# Substitutions in an antibody Fv against an AsnC-like helix-turn-helix protein

The target, an AsnC-like helix-turn-helix protein: MVHAYILVQTEVGRISTVASAIAEIPGVVSAEEAIGPYDVIVRAQAPDMDELGRLVIAQVQAVEGITRTLTCSVVSV

The starting Fv: VH: QVQLVQSGAEVKKPGASVKVSCKAFGYIFTHFFIHWVRQAPGQGLEWVGWIDPFDGKTNYAQKFQGRVTMTRDTSISTAYMELSRLRSDDTAVYYCARSISPRTKLAIWGQGTMVTVSS VL: DIQMTQSPSSVSASVGDRVTIACRASESIDFWLNWYQQRPGKAPQLLIYAADFLQSGVPSRFSGSGSGTDFTLTINSLQPEDFATYYCQQSDSSRATFGGGTKLEIK

This is the structural model for those sequences.
């Protein structure tokens, strides 16, 4: 399993619709509304990096109302 | 538990309009897109358009521009598709389906509404 | 708009056969391709999304492949319930389009 955090900024008024939509994407563990420079914090996982990139990250980025995303892949030490 | 339930069959004459409803259950209606897809008897699937119930934004297939209007009533979690100036070749089953965004899969479908246009 | 071309338009096959159905896009759609199964008188059902991921509850005998413009649905070891019509659908553009369908019939 590989893991990532996706930090999401939304259009004004779309935080809860974006969080709700992201939460239904397969591979998303959680999508939490946040106060700060980002509006939604997403935890995602997939079997490998290819699946993470194509399925989870790309589908998150396709959600209506998102203005910017920043993806942080988790490194196992 | 998540489901879309559509209005009953309609019979219309050429030149009339029809308005089909699609009621959502088991999820927050304004958070997901509703698509409309039709299928003429013995024919394939044809995408008509989508509506974002959050703000009412729509996008229609070019073929239906000027004849289709998609609306919603968020107080009763219901989407509508109205098709005007009906012709006999508008005879079809009309489906609603839910997606997370315009670019994602259509995993939840309504049961379909038969619209028959005949003189 | 992006045109989707399915081939063949129909296939006759027997239970236990392996069947492949092709779908071609008029321009690159990356991996934004879905496959649907439709039995007569029923609503379509999603089988495959994002080119090669199985929807929850879909048997593992179904698989998808491809990217860009050329995509394939494969059904291994056909079962009686698999005789239906299959549609591809691109979702890369804001205006979705379906292929013309492939009818899978009992030989």
């Amino acid at each position: 399993m590989v893991h990532a955090y996706i930090l999401v900024q939304t259009e004004v008024g779309r935080i809860s619709t974006v969080a709700s939509a992201i939460a239904e994407i397969p591979g998303v563990v959680s999508a939490e509304e946040a106060i700060g420079p980002y509006d939604v914090i997403v935890r995602a996982q997939a079997p490998d990096m290819d699946e993470l990139g194509r399925l989870v990250i790309a589908q998150v980025q396709a959600v209506e109302g998102i203005t910017r995303t920043l993806t942080c892949s988790v490194v196992s030490v | 538990q998540v489901q879309l339930v559509q209005s009953g069959a309609e019979v219309k004459k050429p030149g009339a309009s029809v308005k089909v409803s699609c009621k959502a259950f088991g999820y927050i209606f304004t958070h997901f897109f509703i698509h409309w897809v039709r299928q003429a008897p013995g024919q394939g699937l044809e995408w008509v358009g989508w509506i974002d119930p959050f703000d009412g934004k729509t996008n229609y297939a070019q073929k239906f521009q000027g004849r289709v209007t998609m609306t919603r009533d968020t107080s009763i979690s219901t989407a509508y598709m109205e098709l005007s100036r009906l012709r006999s070749d508008d005879t079809a089953v009309y489906y609603c389906a839910r997606s997370i965004s315009p670019r994602t899969k259509l995993a939840i479908w309504g049961q379909g509404t038969m619209v028959t246009v005949s003189s | 708009d992006i045109q989707m071309t399915q081939s063949p338009s129909s296939v006759s096959a027997s239970v236990g056969d392996r069947v492949t159905i092709a779908c071609r896009a008029s321009e690159s759609i990356d991996f934004w391709l879905n496959w649907y199964q439709q039995r007569p008188g029923k609503a379509p059902q999603l089988l495959i999304y994002a080119a090669d991921f199985l929807q929850s509850g879909v048997p593992s005998r179904f698989s998808g492949s491809g990217s860009g413009t050329d995509f394939t649905l494969t059904i291994n070891s056909l079962q009686p319930e698999d005789f239906a019509t299959y549609y591809c659908q691109q979702s890369d553009s804001s205006r979705a389009t379906f292929g013309g369908g492939t009818k899978l019939e009992i030989k």

Numbering is sequential along each chain. Binder residues carry VH or VL, and all others belong to the target.

The site has two sides. VH covers the target helix from Ser16 to Glu24 and reaches Arg14, Ile25 and Glu64 in nearby loops. VL lies along the helix bearing Arg54, Leu55, Ala58, Gln59 and Ala62. All structures and outcomes here are model predictions, and experiments might disagree. Each trial modifies the incumbent, the best design so far, and is compared with it.

## Trial 1: VL Phe31Trp and VL Phe53Arg

VL Phe31Trp with VL Phe53Arg ranks far lower than the start. Originally, VL Phe31 rests on Arg54 and Ala58, and VL Phe53 on Glu51, Arg54 and Leu55. The variant has no reliable pose. A larger ring may crowd the helix, or the new positive charge may repel Arg54.

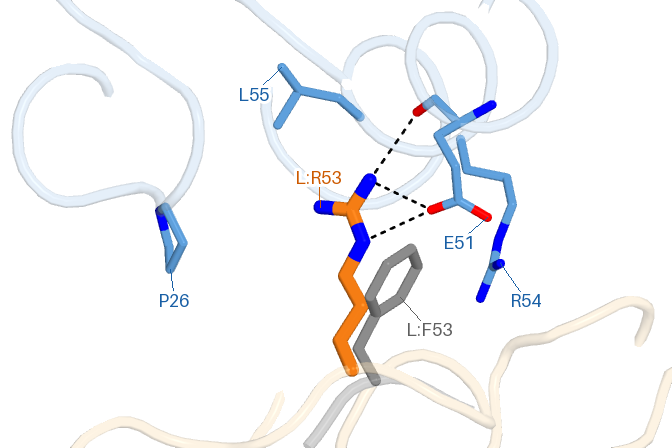
VL Phe53Arg near target Glu51, Arg54 and Leu55, with the old side chain gray, the new one orange and target residues blue. Dashes in these pictures mark polar contacts in a single prediction; some don't hold up in repeat predictions, and the text doesn't count them.

## Trial 2: VH Asp55Ser and VH Ile100Thr

VH Asp55Ser and VH Ile100Thr bring a large predicted loss. In the start, VH Asp55 only grazes Arg14, whereas VH Ile100 nestles against Ala21, Glu24 and Ile25. The new contacts are uncertain, but a smaller, polar threonine plausibly covers this largely nonpolar patch less well.

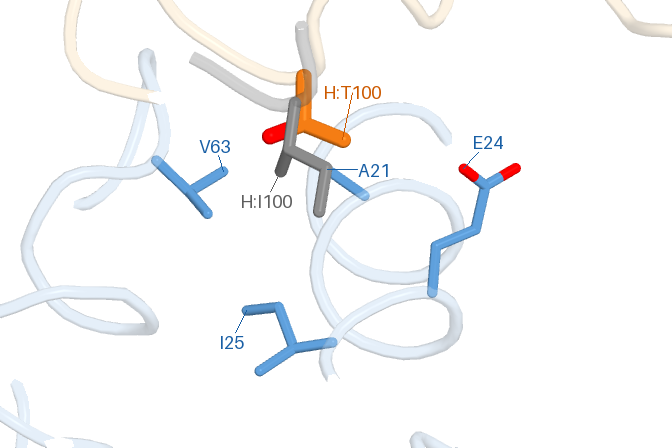
VH Ile100Thr beside target Ala21, Glu24, Ile25 and Val63.

## Trial 3: VH Thr30Lys and VL Phe53Gly

With VH Thr30Lys and VL Phe53Gly, predicted affinity rises, and both enter the incumbent. VH Lys30 brushes Thr17, just as the threonine does. VL Gly53 gives up the ring's packing against Glu51, Arg54 and Leu55, keeping only a faint touch on Leu55. These contacts do not explain the gain. Glycine may let the loop settle differently, but neither substitution is tested alone.

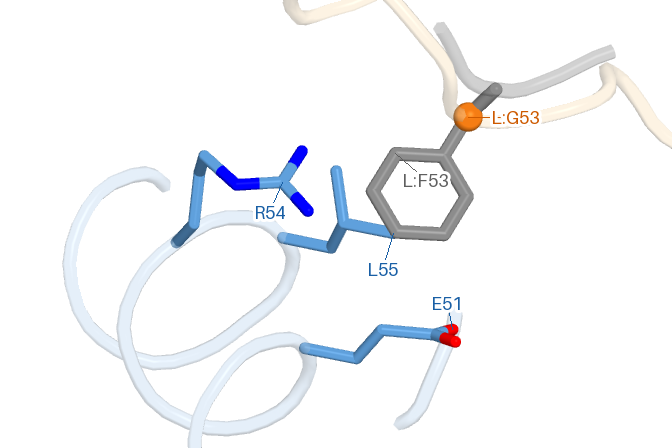
VL Phe53Gly beside target Glu51, Arg54 and Leu55.

## Trial 4: VH His31Gln and VH Phe54Ala

VH His31Gln plus VH Phe54Ala makes a much poorer predicted binder. In the incumbent, VH His31 lies against Ser16, Thr17 and Ser20 and hydrogen-bonds to Ser20, while VH Phe54 leans on Arg14. The variant cannot be placed with confidence, perhaps because it loses two flat packing surfaces at once.

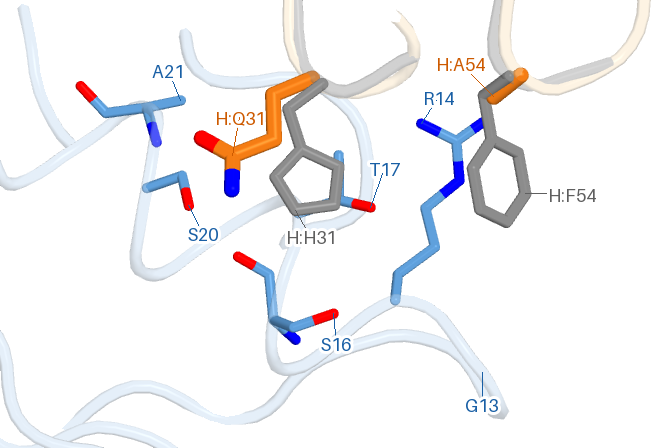
VH His31Gln and VH Phe54Ala, overlaid on the earlier pose, near target Arg14, Ser16, Thr17 and Ser20.

## Trial 5: VH Asp55Thr and VL Ala50Gln

Computed binding goes down with VH Asp55Thr and VL Ala50Gln. In this incumbent VH Asp55 forms a salt bridge with Arg14, which threonine merely skims. VL Gln50 turns alanine's marginal contacts into packing on Leu55 and Gln59, with hydrogen bonds to Gln59 and the Arg54 backbone. Meanwhile, VL Trp32 loses its packing on Gln59. The added contacts apparently fail to repay the lost charge pair and aromatic packing.

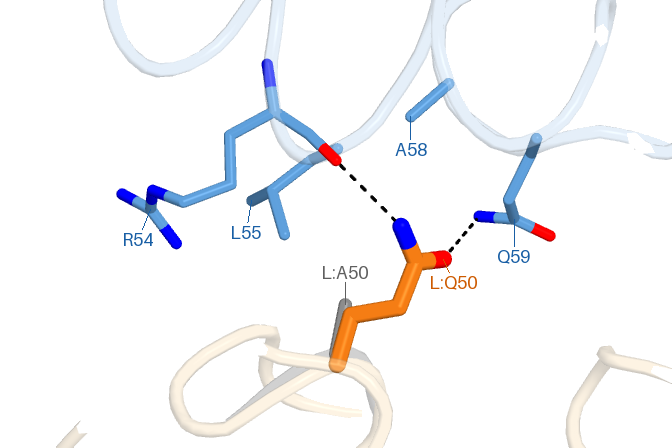
VL Ala50Gln beside target Arg54, Leu55, Ala58 and Gln59.

## Trial 6: VH Phe32Ile and VH Phe54Asn

Combining VH Phe32Ile and VH Phe54Asn makes predicted affinity fall sharply. Beforehand, VH Phe32 covers Ala21 and Glu24, and VH Phe54 meets Arg14. No dependable pose emerges afterward. Branched isoleucine and small, polar asparagine may be poor stand-ins for broad aromatic faces.

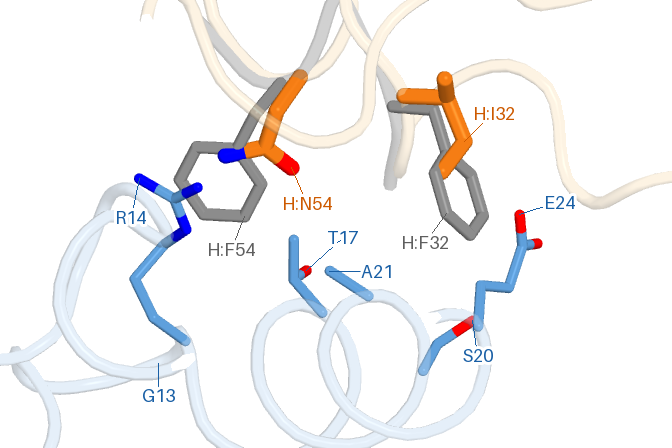
VH Phe32Ile and VH Phe54Asn near target Arg14, Thr17, Ala21 and Glu24.

## Trial 7: VH Asp55Trp and VL Tyr49Ile

The variant with VH Asp55Trp and VL Tyr49Ile ranks far lower. It removes both an acid paired with Arg14 and a framework ring that sits against Pro26 in the incumbent. Its own contacts are unresolved, and either removal could be responsible.

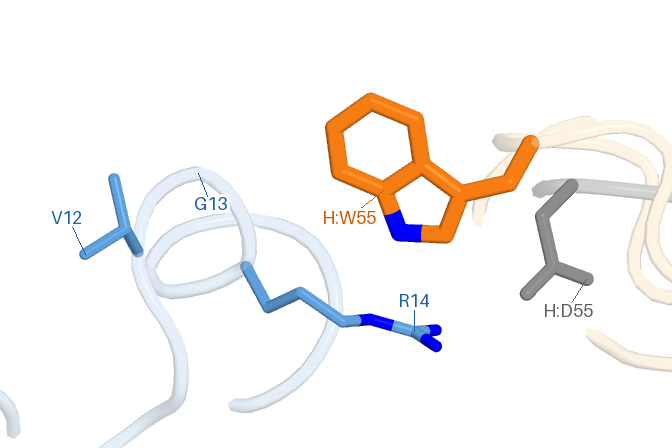
VH Asp55Trp beside target Val12, Gly13 and Arg14.

## Trial 8: VH Asp55Tyr and VL Trp32Phe

VH Asp55Tyr and VL Trp32Phe produce a steep predicted loss. Tyrosine cannot reproduce the salt bridge to Arg14, and phenylalanine offers less surface than VL Trp32 presents to Ala58 and Gln59. Without a trustworthy pose, both explanations remain inferences.

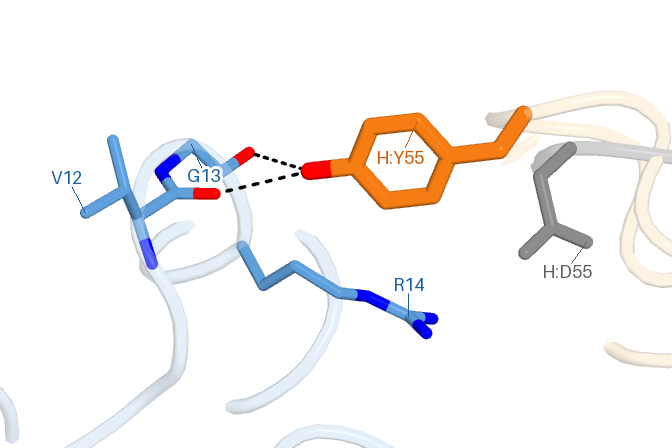
VH Asp55Tyr beside target Val12, Gly13 and Arg14.

## Trial 9: VH Ile28Thr, VL Phe31Tyr and VL Gly53Asp

Together, VH Ile28Thr, VL Phe31Tyr and VL Gly53Asp send computed binding far down. VH Ile28 has no lasting target contact, VL Phe31 lies on Arg54 and Ala58, and VL Gly53 grazes Leu55. The new arrangement is uncertain. As in trial 1, VL positions 31 and 53 change together, so an enlarged ring at one cannot be separated from a charge at the other.

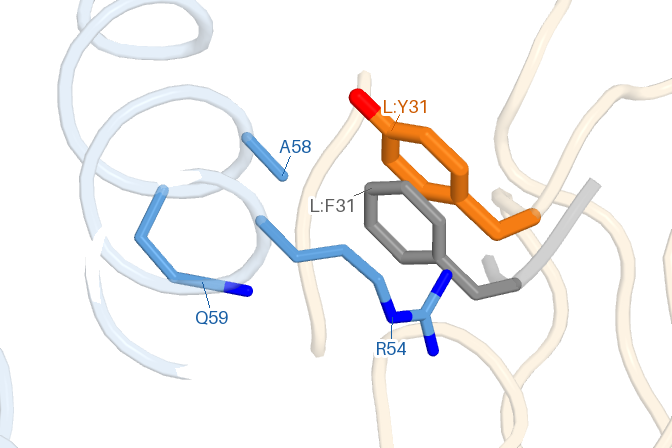
VL Phe31Tyr beside target Arg54, Ala58 and Gln59.

## Trial 10: VH His31Thr, VH Thr104Trp and VL Asp52Gln

VH His31Thr, VH Thr104Trp and VL Asp52Gln yield a far poorer predicted binder. They replace the histidine bonded to Ser20, a threonine lightly touching Gln59 and Ala62, and the acid paired with Arg54. No convincing pose results. Lost polar contacts could matter, as could crowding by the tryptophan.

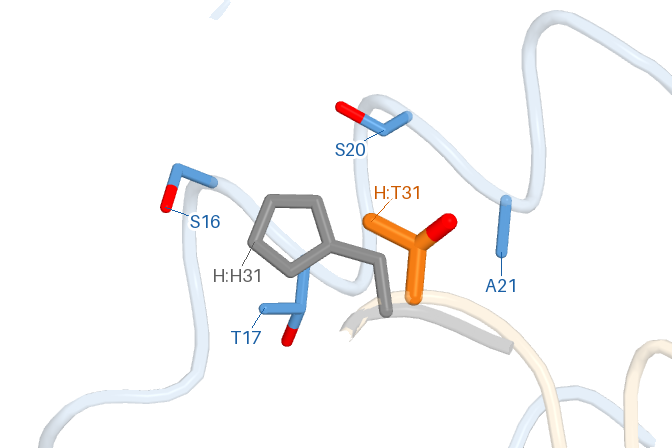
VH His31Thr beside target Ser16, Thr17, Ser20 and Ala21.

## Trial 11: VH Ile100Lys and VL Ser91Gly

Predicted affinity falls steeply with VH Ile100Lys and VL Ser91Gly. VL Ser91 makes no consistent target contact, so suspicion falls on placing a charge where VH Ile100 meets Ala21 and Ile25, even with Glu24 nearby. The variant's placement is too uncertain to confirm this.

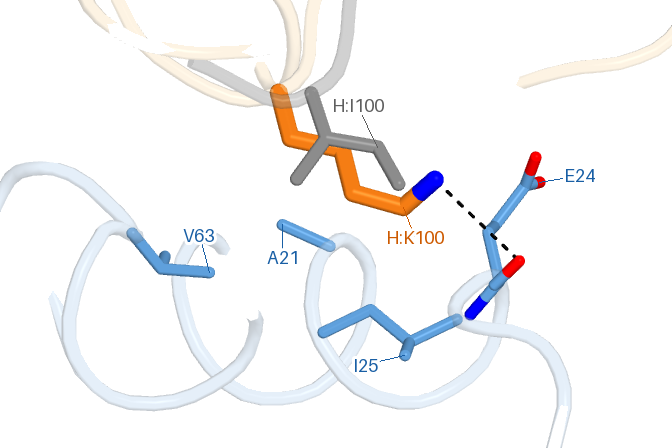
VH Ile100Lys beside target Ala21, Glu24, Ile25 and Val63.

## Trial 12: VH Phe33Asn, VH Phe54Ser and VL Trp32Thr

With VH Phe33Asn, VH Phe54Ser and VL Trp32Thr, the design ranks much lower. The incumbent sets VH Phe33 against Glu64, VH Phe54 against Arg14, and VL Trp32 against Ala58 and Gln59. Small polar side chains probably cannot fill the space these rings leave, and no reliable complex is predicted.

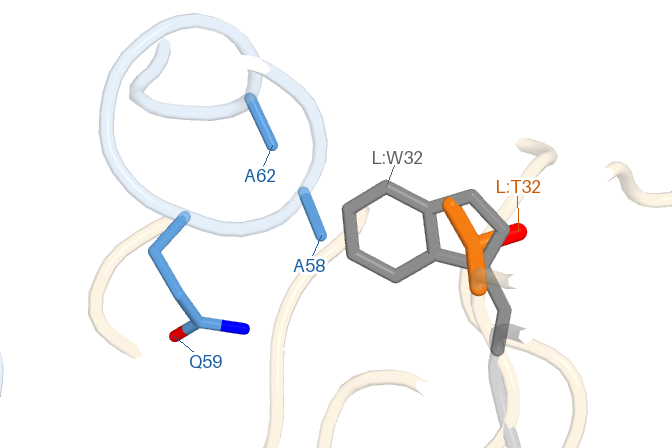
VL Trp32Thr beside target Ala58, Gln59 and Ala62.

## Trial 13: VH Ile28Tyr and VH Ile100Phe

VH Ile28Tyr and VH Ile100Phe give a large predicted loss. Of the two isoleucines, only VH Ile100 steadily engages the target, and the new contacts are unknown. Phenylalanine preserves hydrophobicity, so the patch at Ala21 and Ile25 may also demand a particular shape, although VH Tyr28 could contribute to the loss.

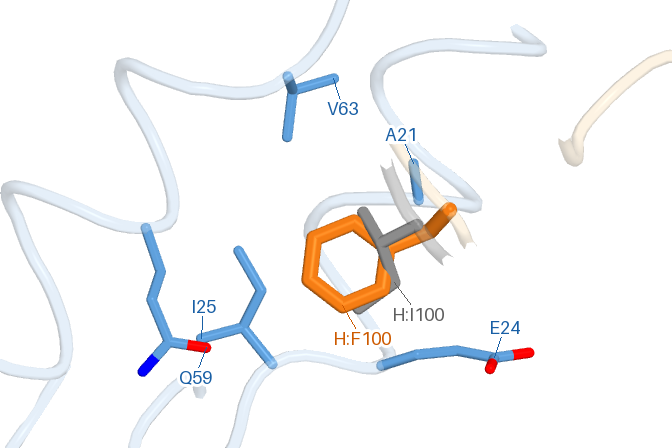
VH Ile100Phe near target Ala21, Glu24, Ile25, Gln59 and Val63.

## Trial 14: VH Thr104Gln and VL Asp52Asn

VH Thr104Gln with VL Asp52Asn is a better predicted binder and becomes the incumbent. Where threonine hardly reaches Gln59, VH Gln104 packs against it and hydrogen-bonds to its backbone and side chain. At VL position 52, a hydrogen bond to Arg54 replaces the salt bridge. Elsewhere, VH Ser101 gains packing on Val63, and VL Trp32 loses it on Ala58. Glutamine's longer reach may help, but its effect is not isolated.

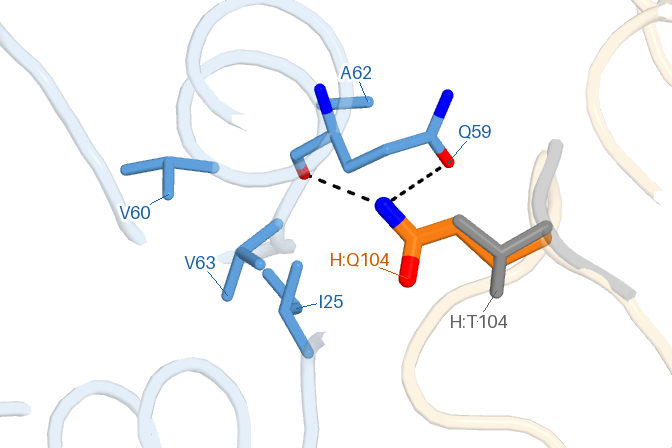
VH Thr104Gln near target Gln59, Ala62 and Val63.

## Trial 15: VH Phe29Leu, VH Gln104Thr and VH Lys105Gln

VH Phe29Leu, VH Gln104Thr and VH Lys105Gln bring a predicted gain, and all are kept. The restored VH Thr104 packs against Gln59 without glutamine's hydrogen bonds. VH Gln105 now bonds to Gln59, replacing a lysine that only brushes Pro26. Neither residue at VH position 29 steadily touches the target.

Elsewhere, VL Trp32 regains Ala58 and VL Tyr49 picks up Leu55. VH His31 loses its packing on Ser16, VH Phe32 its packing on Ser20, and VH Asp55 its salt bridge. A better fit around Gln59 may outweigh these losses, though no single substitution can take the credit.

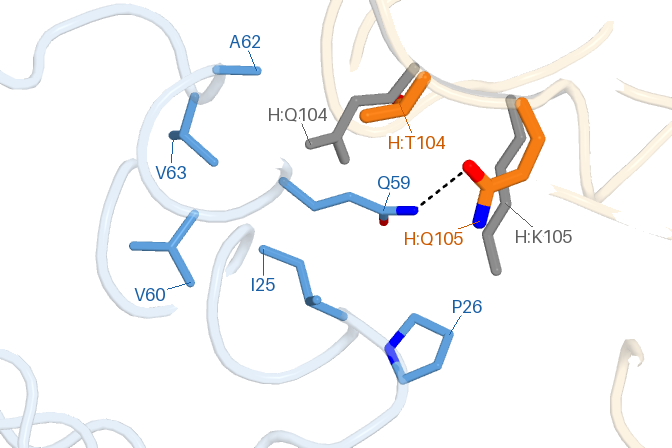
VH Gln104Thr and VH Lys105Gln near target Pro26, Gln59 and Ala62.

## What this target wants from a binder

The best design overall comes from trial 15: VH: QVQLVQSGAEVKKPGASVKVSCKAFGYILKHFFIHWVRQAPGQGLEWVGWIDPFDGKTNYAQKFQGRVTMTRDTSISTAYMELSRLRSDDTAVYYCARSISPRTQLAIWGQGTMVTVSS VL: DIQMTQSPSSVSASVGDRVTIACRASESIDFWLNWYQQRPGKAPQLLIYAANGLQSGVPSRFSGSGSGTDFTLTINSLQPEDFATYYCQQSDSSRATFGGGTKLEIK

It ranks far higher than the start and has a confidently predicted interface. It carries VH Phe29Leu, VH Thr30Lys, VH Lys105Gln, VL Asp52Asn and VL Phe53Gly.

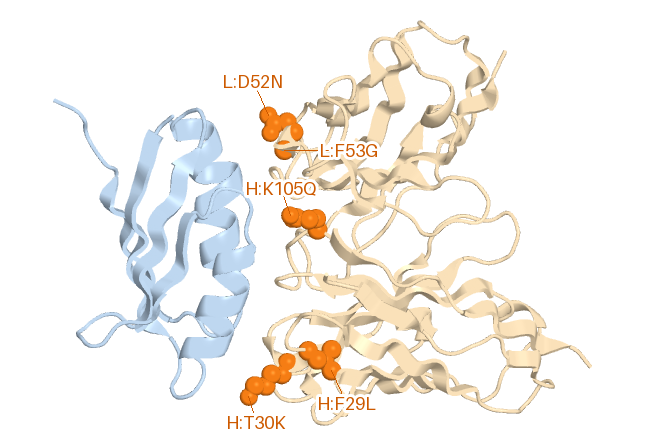
The whole final complex, with the target pale blue, the binder pale orange and side chains that differ from the start as orange spheres.

On the VH side, the predictions favor a branched, nonpolar VH Ile100 against Ala21 and Ile25, supported by rings: VH His31 at Thr17 and Ser20, VH Phe32 at Ala21 and Glu24, VH Phe33 at Glu64, and VH Phe54 at Arg14. The salt bridges from VH Asp52 to Arg14 and VH Arg98 to Glu24 also remain, as does the hydrogen bond from VH Ser101 to the Ala62 backbone, though none is tested.

Along the other helix, they favor aromatic packing from VL Phe31, VL Trp32 and VL Tyr49, and a glutamine at VH position 104 or 105 that hydrogen-bonds to Gln59. Neutral VL Asn52 can partner Arg54, and VL position 53 needs no side chain.

They disfavor designs that shrink the retained rings, enlarge VL Phe31, or make VH position 100 polar, charged or aromatic. Every variant replacing VH Asp55 also ranks lower, although the best design does without its salt bridge. Because each trial combines substitutions, these preferences are inferred for individual positions.